User: The target is a NadR/Ttd14 AAA domain-containing protein from Phenylobacterium, possibly just one domain of it, and the binder is a 63-residue minibinder.

Target sequence: MIVSKPNFFLLTGGPGVGKTTLIEQLRARGERCVEETHRRVIRDEVQSGGSAVPWIDSQAYGERTAREDIAIFNSMIDVEERVFFDRGVPDTGGAGFTPPPWFAEALHTRRYNAHVFVPPPWREIYAQDAERKQTFEDCLATHEVVLKAYRALGYQPVLLPLTDVETRAEFVLAYVEGTSA

Starting binder: MTFLEYLKSEDPEAYEELKERLSAATTEEEAVDAMFDFFDENGFDDMDADDFIDVFEEWKKSR

Co-folded model of the target and the binder:
């Protein structure tokens, strides 16, 4: 059964794009925000002596984070207020993760709002020298992979403006309020 | 380019800070805390599993 939550808004993106500071700004403005699961899974596994961490068992790590993201989605089905997620079910995995059938099913049956907010990498931050240019190109490659993956799942990425975090938060909230009509 | 290669090249002061924090960690739990605190304090958000592995393996080498 497909569960569609148009009030669930994903924030995703590549490394170093300011997503965490944007989430903090949205939370400071009174928005309900759900933290990413990846760091919590790692902390929990290390504290319990478990093996579901990227440097021991990448498959178990991917499955554990996927299960956590799916469980969080399912636990909030009755929530009607808007919720911003710092990554979600589509962001699970990495090198060494082979998606099992239950994960592939969840990608299609647990649906966030179709508009996914993506802070793009900033060329100006990375353009000072050859080494910075190469790092920016890696960031762009990750960005393009993320966009392609979300589009393949039927989502519509919304690129955030290249502005300060407060203006980005205002853009997100205006977009959400403008499209909810 | 790995995260550590980037850091050593582009922000050697931050790289040395990370190495110092990792050198103070004597357990896996302390190393993970040091890594995540470093990311938060230096504005490295959206890190992924490959970045976590890169830093954790650096800690293991430094032991």
């Amino acid at each position: 059964m497909i569960v569609s939550k148009p009030n669930f808004f994903l924030l995703t993106g590549g490394p170093g794009v300011g997503k965490t500071t944007l989430i903090e700004q949205l939370r400071a403005r009174g928005e309900r925000c759900v933290e990413e699961t990846h760091r919590r899974v790692i902390r929990d596994e290390v504290q319990s002596g478990g093996s579901a961490v990227p440097w021991i068992d990448s498959q178990a790590y991917g499955e554990r984070t996927a299960r956590e993201d799916i469980a969080i989605f399912n636990s909030m089905i009755d929530v009607e207020e808007r919720v911003f997620f710092d990554r979600g079910v589509p962001d699970t995995g990495g090198a060494g993760f082979t998606p099992p059938p239950w994960f592939a099913e969840a990608l299609h049956t647990r649906r966030y709002n179709a508009h996914v907010f993506v802070p793009p990498p900033w060329r100006e931050i990375y353009a000072q020298d050859a080494e910075r240019k190469q790092t920016f190109e890696d960031c762009l490659a990750t960005h393009e992979v993320v966009l392609k993956a979300y589009r393949a799942l039927g989502y519509q990425p919304v690129l955030l403006p290249l502005t300060d975090v407060e203006t980005r938060a205002e853009f997100v909230l205006a977009y959400v309020e403008g499209t909810s009509a | 380019m790995t995260f550590l290669e980037y850091l050593k090249s582009e922000d050697p002061e931050a790289y040395e800070e990370l190495k110092e924090r990792l050198s103070a960690a004597t357990t896996e739990e302390e190393a993970v805390d040091a890594m995540f605190d470093f990311f938060d304090e230096n504005g490295f958000d959206d890190m992924d599993a490959d970045d976590f592995i890169d830093v954790f393996e650096e800690w293991k080498k430094s032991r």

Where does the binder sit?

Expert: Its third and fourth helices lie against the target's helix bearing R39, I42 and R43 and the loop bearing P54 and W55. The binder loop between those helices reaches target G16, K19 and R87, while its first helix approaches target R132. All structures and binding outcomes here are computed, not measured.

User: Taking the starting design as the baseline, how do S to G at position 9 and D to Y at position 46 compare?

Expert: The variant probably underperforms by a wide margin, and it cannot be placed reliably on the target. Binder S9 only grazes target E131, whereas loop residue D46 forms a salt bridge with target K19 beside P15. Replacing that small acid with a bulky ring is a plausible cause, though glycine could also loosen the first helix.

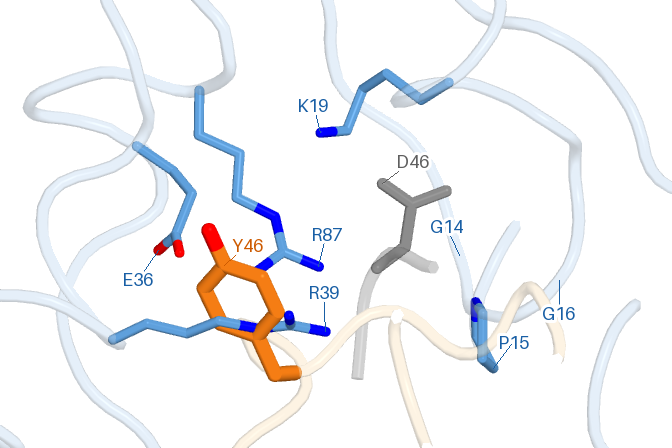
D to Y at position 46, overlaid on the earlier pose near target P15, K19 and R87, with the old side chain gray, the new one orange and target residues blue. The close-ups each come from a single predicted structure, whose polar contacts are dashed; the discussion ignores those that don't recur across predictions.

User: Would E to M at position 29 and D to E at position 45 be worth keeping?

Expert: Yes, predicted binding improves, and this variant becomes the baseline. On the third helix, M29 keeps the contacts with target V46 and Q47 and adds R43, plausibly because a flexible nonpolar chain lies well along their carbon atoms. In the loop, E45 gives up hydrogen bonds to the target's K19 and T20 backbone but gains one to T21. Either substitution could be responsible.

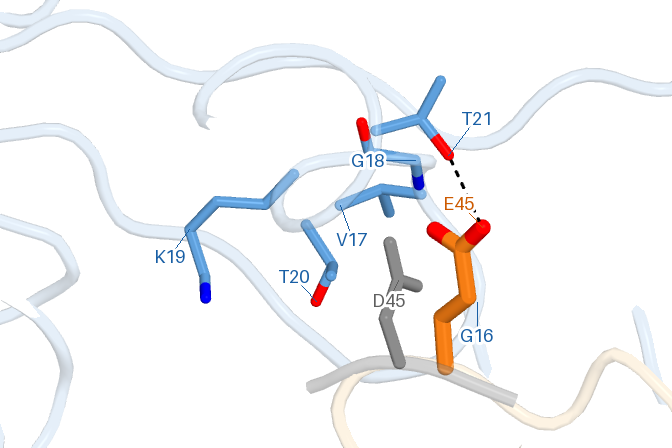
D to E at position 45, beside target G16, G18, T20 and T21.

User: Do V to I at position 32 and A to R at position 49 undermine the baseline?

Expert: Yes, severely, according to the prediction, which finds no dependable pose. Binder V32 nestles against target I42 and W55, and A49, on the fourth helix, rests against P54. Both substitutions add bulk, so crowding at either position is a reasonable guess.

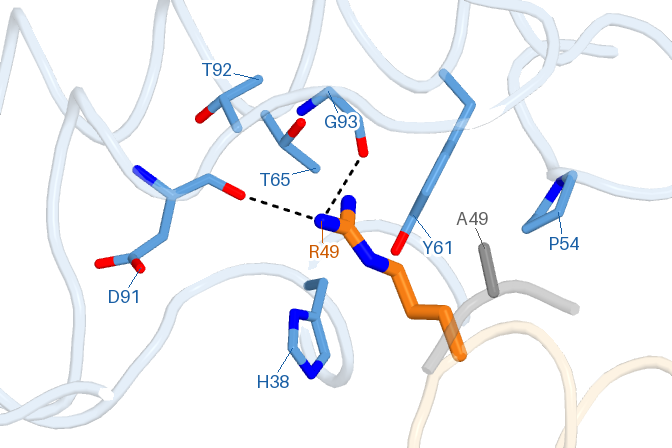
A to R at position 49, with target H38, P54 and Y61.

User: Are D to N at position 33 and F to N at position 36 favourable or unfavourable?

Expert: Strongly unfavourable in the model, with no trustworthy placement. Binder D33 forms a salt bridge with target R43, and F36 lies across R39, I42 and R43. The variant removes both a complementary charge and a broad nonpolar surface from the third helix, and their effects cannot be separated.

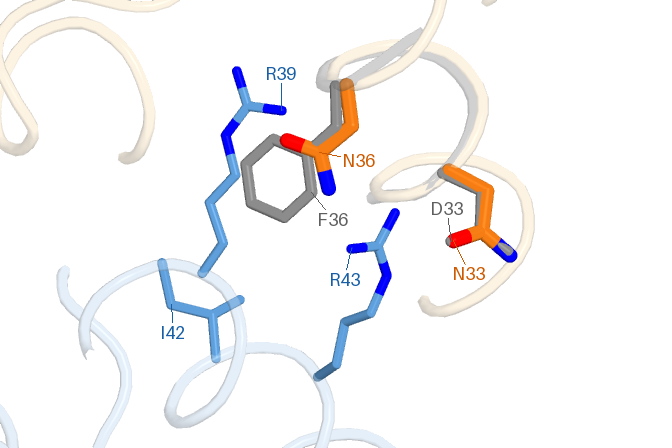
F to N at position 36 and D to N at position 33, overlaid on the earlier pose by target R39, I42 and R43.

User: Does D to E at position 46 tend to improve or spoil binding?

Expert: It is predicted to spoil it badly, leaving the pose uncertain. Baseline D46 touches target P15, pairs with K19 and hydrogen-bonds to T20 and the K19 backbone. Glutamate keeps the charge but is longer, which suggests that size matters here, as the tyrosine variant also hints.

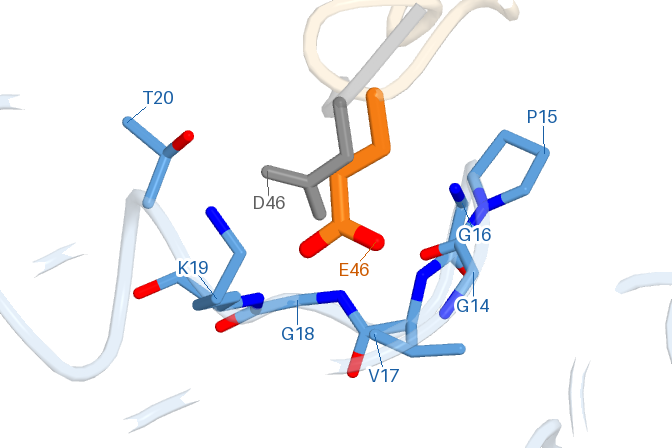
D to E at position 46, overlaid on the earlier pose by target P15, K19 and T20.

User: How does F to Y at position 36 compare with the baseline?

Expert: It probably falls far short, and no convincing complex emerges. The only addition is a hydroxyl on the ring that lies against target R39, I42 and R43. That polar group may lack room or a hydrogen-bond partner.

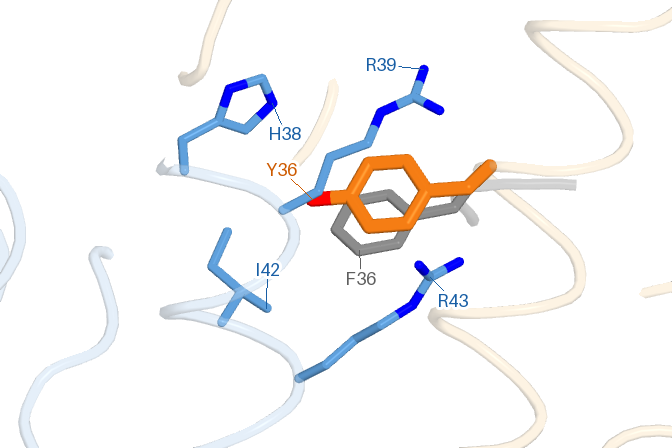
F to Y at position 36, among target H38, R39, I42 and R43.

User: Is M to D at position 47 worth adopting?

Expert: Yes, computed binding improves, making this the baseline. Binder M47 only skims target P15 and R87, while D47 forms a salt bridge with R87, despite the like charge of target E36 nearby. Neighbouring binder D46 now engages target H38 and R39, and E45 loses some backbone hydrogen bonds. The gain may come from the whole loop resettling against basic residues.

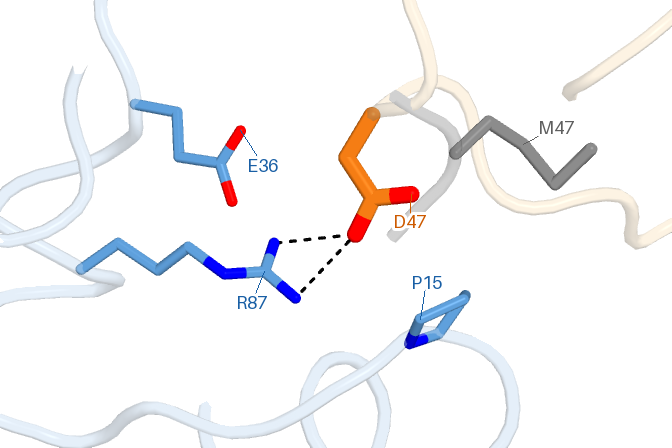
M to D at position 47, near target P15, E36 and R87.

User: Do M to R at position 1 and F to M at position 56 undercut that baseline?

Expert: No, they are predicted to build on it, and both carry forward. Binder M1 has no consistent partner, and R1 merely brushes target K133. On the fourth helix, M56 lies against target W55 as F56 does, perhaps moulding to the ring more easily. Binder F44 also gains contact with target E131. This variant alone cannot assign the credit.

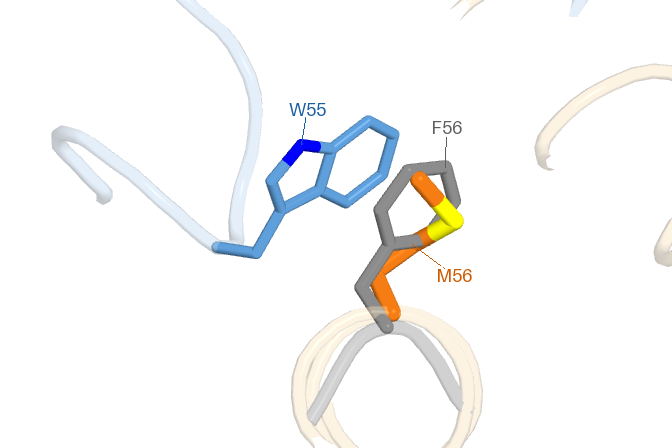
F to M at position 56, beside target W55.

User: Are E to A at position 16 and A to P at position 49 favourable?

Expert: They look neutral in the prediction, so the baseline stays. Position 16, on the binder's second helix, has no lasting target contact in either form. P49 keeps the contact with target P54 and adds Y61, with no evident benefit.

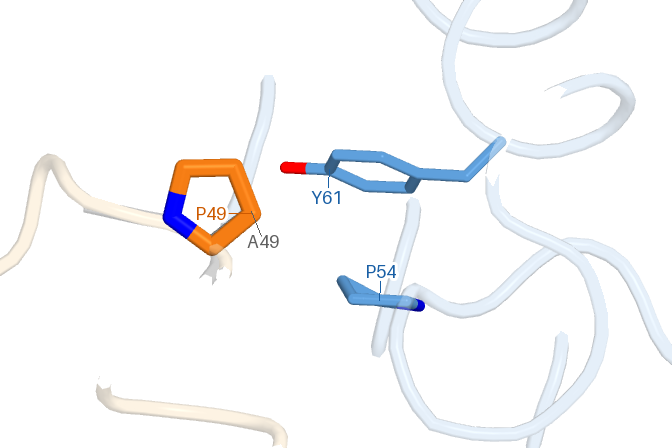
A to P at position 49, next to target P54 and Y61.

User: Do E to V at position 28 and F to K at position 36 help or harm binding?

Expert: They are expected to harm it greatly, and the binder has no reliable pose. Binder E28 touches target V46 and hydrogen-bonds to W55, a bond that valine's side chain cannot make. Lysine replaces the F36 ring with a positive charge near target R39 and R43. Repulsion is plausible, but neither substitution is isolated.

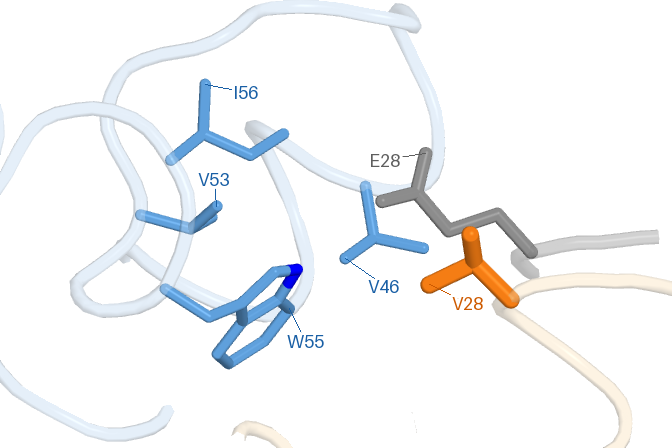
E to V at position 28, near target V46 and W55.

User: How do T to K at position 26 and A to P at position 49 fare?

Expert: They probably match the baseline, which is retained. Binder position 26 sits in a loop and holds no regular target contact as either threonine or lysine. P49 again reaches target Y61 as well as P54.

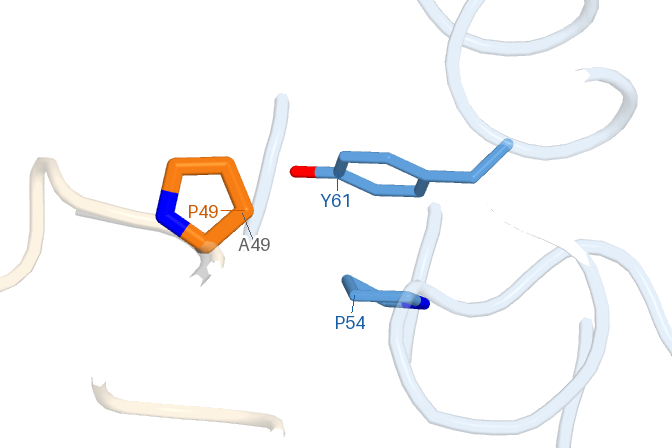
A to P at position 49, with target P54 and Y61.

User: Would E to A at position 16 with K to M at position 60 be worth keeping?

Expert: Not especially, as modelled binding hardly changes. Position 16 again stays out of the interface. On the fourth helix, K60 hydrogen-bonds to the backbone of target W55, whereas M60 makes nonpolar contact with that residue, possibly an even trade.

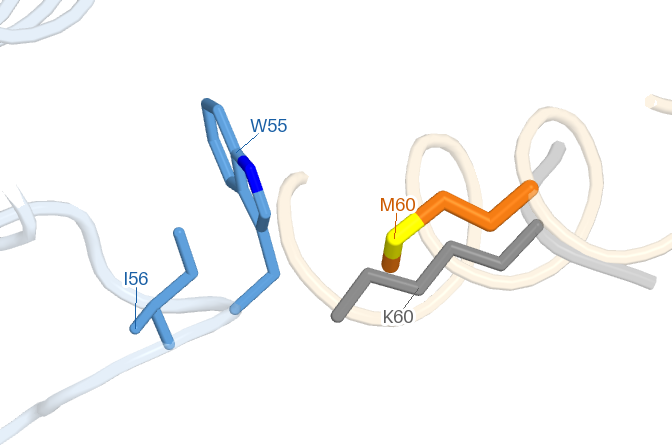
K to M at position 60, by target W55 and I56.

User: Do Y to E at position 6 and D to E at position 47 weaken the design?

Expert: No, the variant is predicted to keep pace, though the pose shifts and the baseline stands. Binder Y6 lies along target E131, R132 and K133, while E6 hydrogen-bonds to T135 instead. E47 loses the salt bridge with target R87, but binder E45 gains contacts with target G16, G18 and T20, which may compensate.

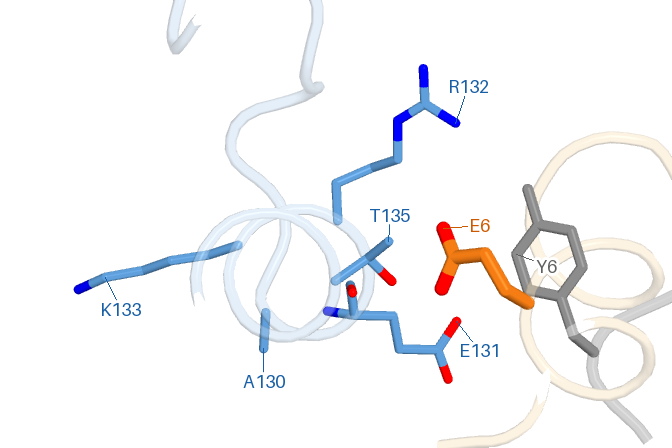
Y to E at position 6, near target E131, R132, K133 and T135.

User: Is D to P at position 48 favourable or unfavourable?

Expert: Unfavourable, as predicted. Loop residue D48 forms a salt bridge with target K133, whereas P48 meets H38 and I42 in a shifted pose, and binder Y6 loses hold of target R132. Removing the charge and stiffening the loop may both contribute.

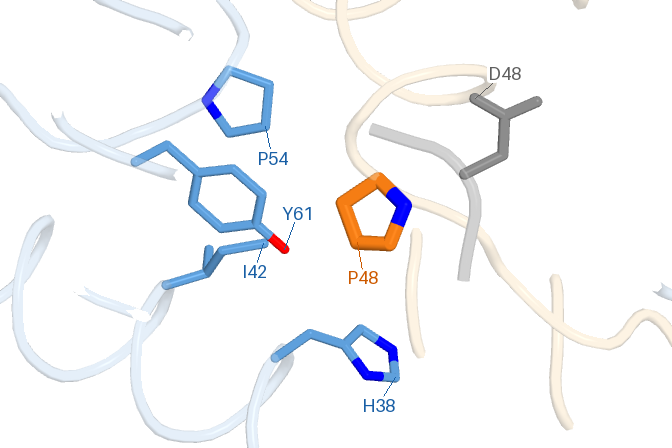
D to P at position 48, with the old binder overlaid on the new pose near target H38 and I42.

User: Does A to P at position 49 improve or spoil binding on its own?

Expert: It seems to do neither in the model. Proline adds target Y61 to the P54 contact, while binder Y6 loses its hydrogen bond to the target's R132 backbone. A compact ring is apparently tolerated here, but it is not adopted.

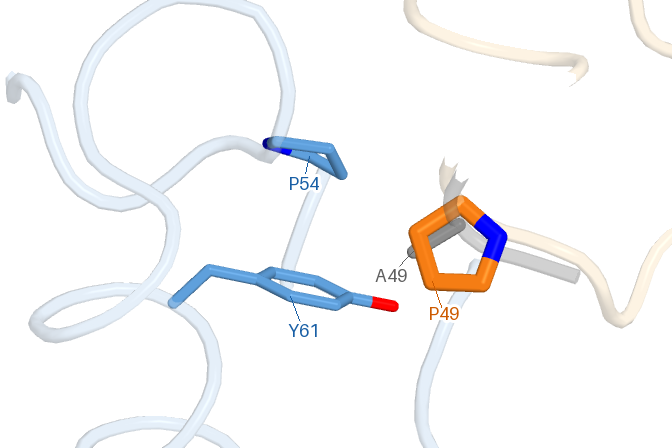
A to P at position 49, beside target P54 and Y61.

User: How does A to P at position 49 with M to F at position 56 compare?

Expert: It probably underperforms the baseline. P49 makes the same contacts as before and is neutral alone, which points to position 56. Both methionine and phenylalanine touch target W55, so that contact does not explain the difference. However, binder F44 loses the contact with target E131 that appears when M56 is introduced, suggesting a subtle change in seating.

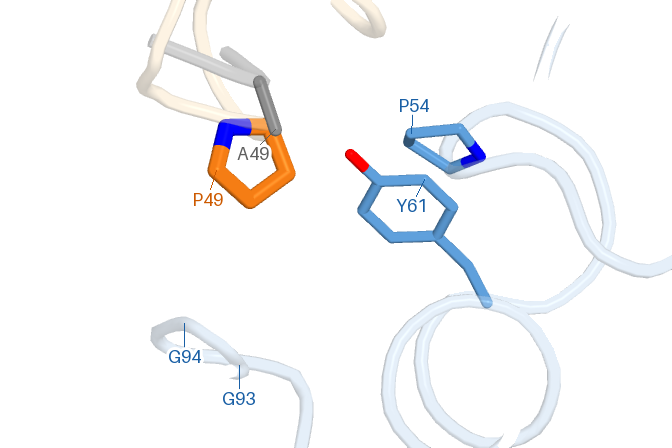
A to P at position 49, with target P54, Y61, G93 and G94.

User: Would F to E at position 36 and I to Y at position 53 be worth adopting?

Expert: No, predicted binding declines and the pose shifts. Binder E36 still touches target R39 and forms a salt bridge with R43, but loses I42. On the fourth helix, Y53 meets target P54 and W55 as I53 does. Charge pairing may partly offset the lost ring, explaining a milder decline than in the other position 36 variants, though Y53 confounds the comparison.

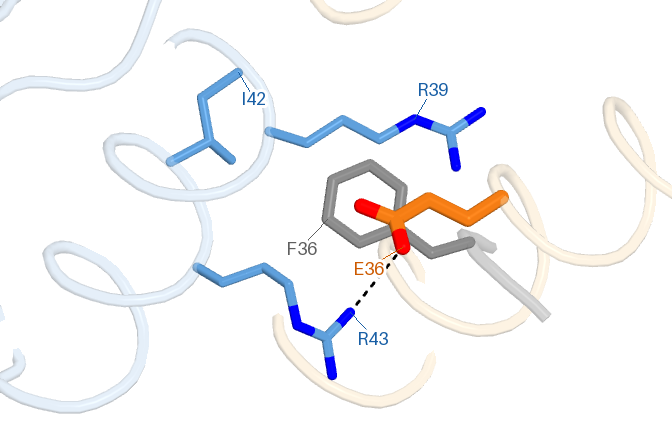
F to E at position 36, by target R39, I42 and R43.

User: Which design is best overall?

Expert: The standing baseline, which carries M to R at position 1, E to M at position 29, D to E at position 45, M to D at position 47 and F to M at position 56. It is predicted to bind far better than the start, with a confidently modelled interface.

Final binder: RTFLEYLKSEDPEAYEELKERLSAATTEMEAVDAMFDFFDENGFEDDDADDFIDVMEEWKKSR

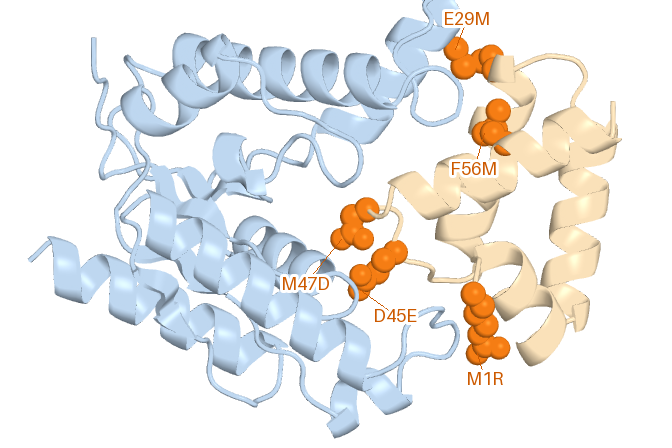
The whole final complex, with the target pale blue, the binder pale orange and side chains that differ from the start as orange spheres.

User: What does this target want from a binder?

Expert: The predictions favor a nonpolar core bordered by acids. Binder F36 lies against target R39, I42 and R43, while V32, F52, I53 and M56 gather around W55, with methionine preferred to phenylalanine at 56. Position 49 accepts alanine or proline against target P54, and M29 covers V46, though its benefit is not isolated.

Around that core, binder aspartates pair with the target's basic residues: D33 with R43, D40 and D46 with R39, D47 with R87, and D48 and D51 with K133. Binder positions 6, 16, 26 and 60 appear more forgiving.

The predictions argue against replacing F36, even with tyrosine, lengthening D46, or putting proline at 48. Added bulk at 32 and 49 and loss of the acids at 28 and 33 also call for caution, although that evidence comes only from paired substitutions.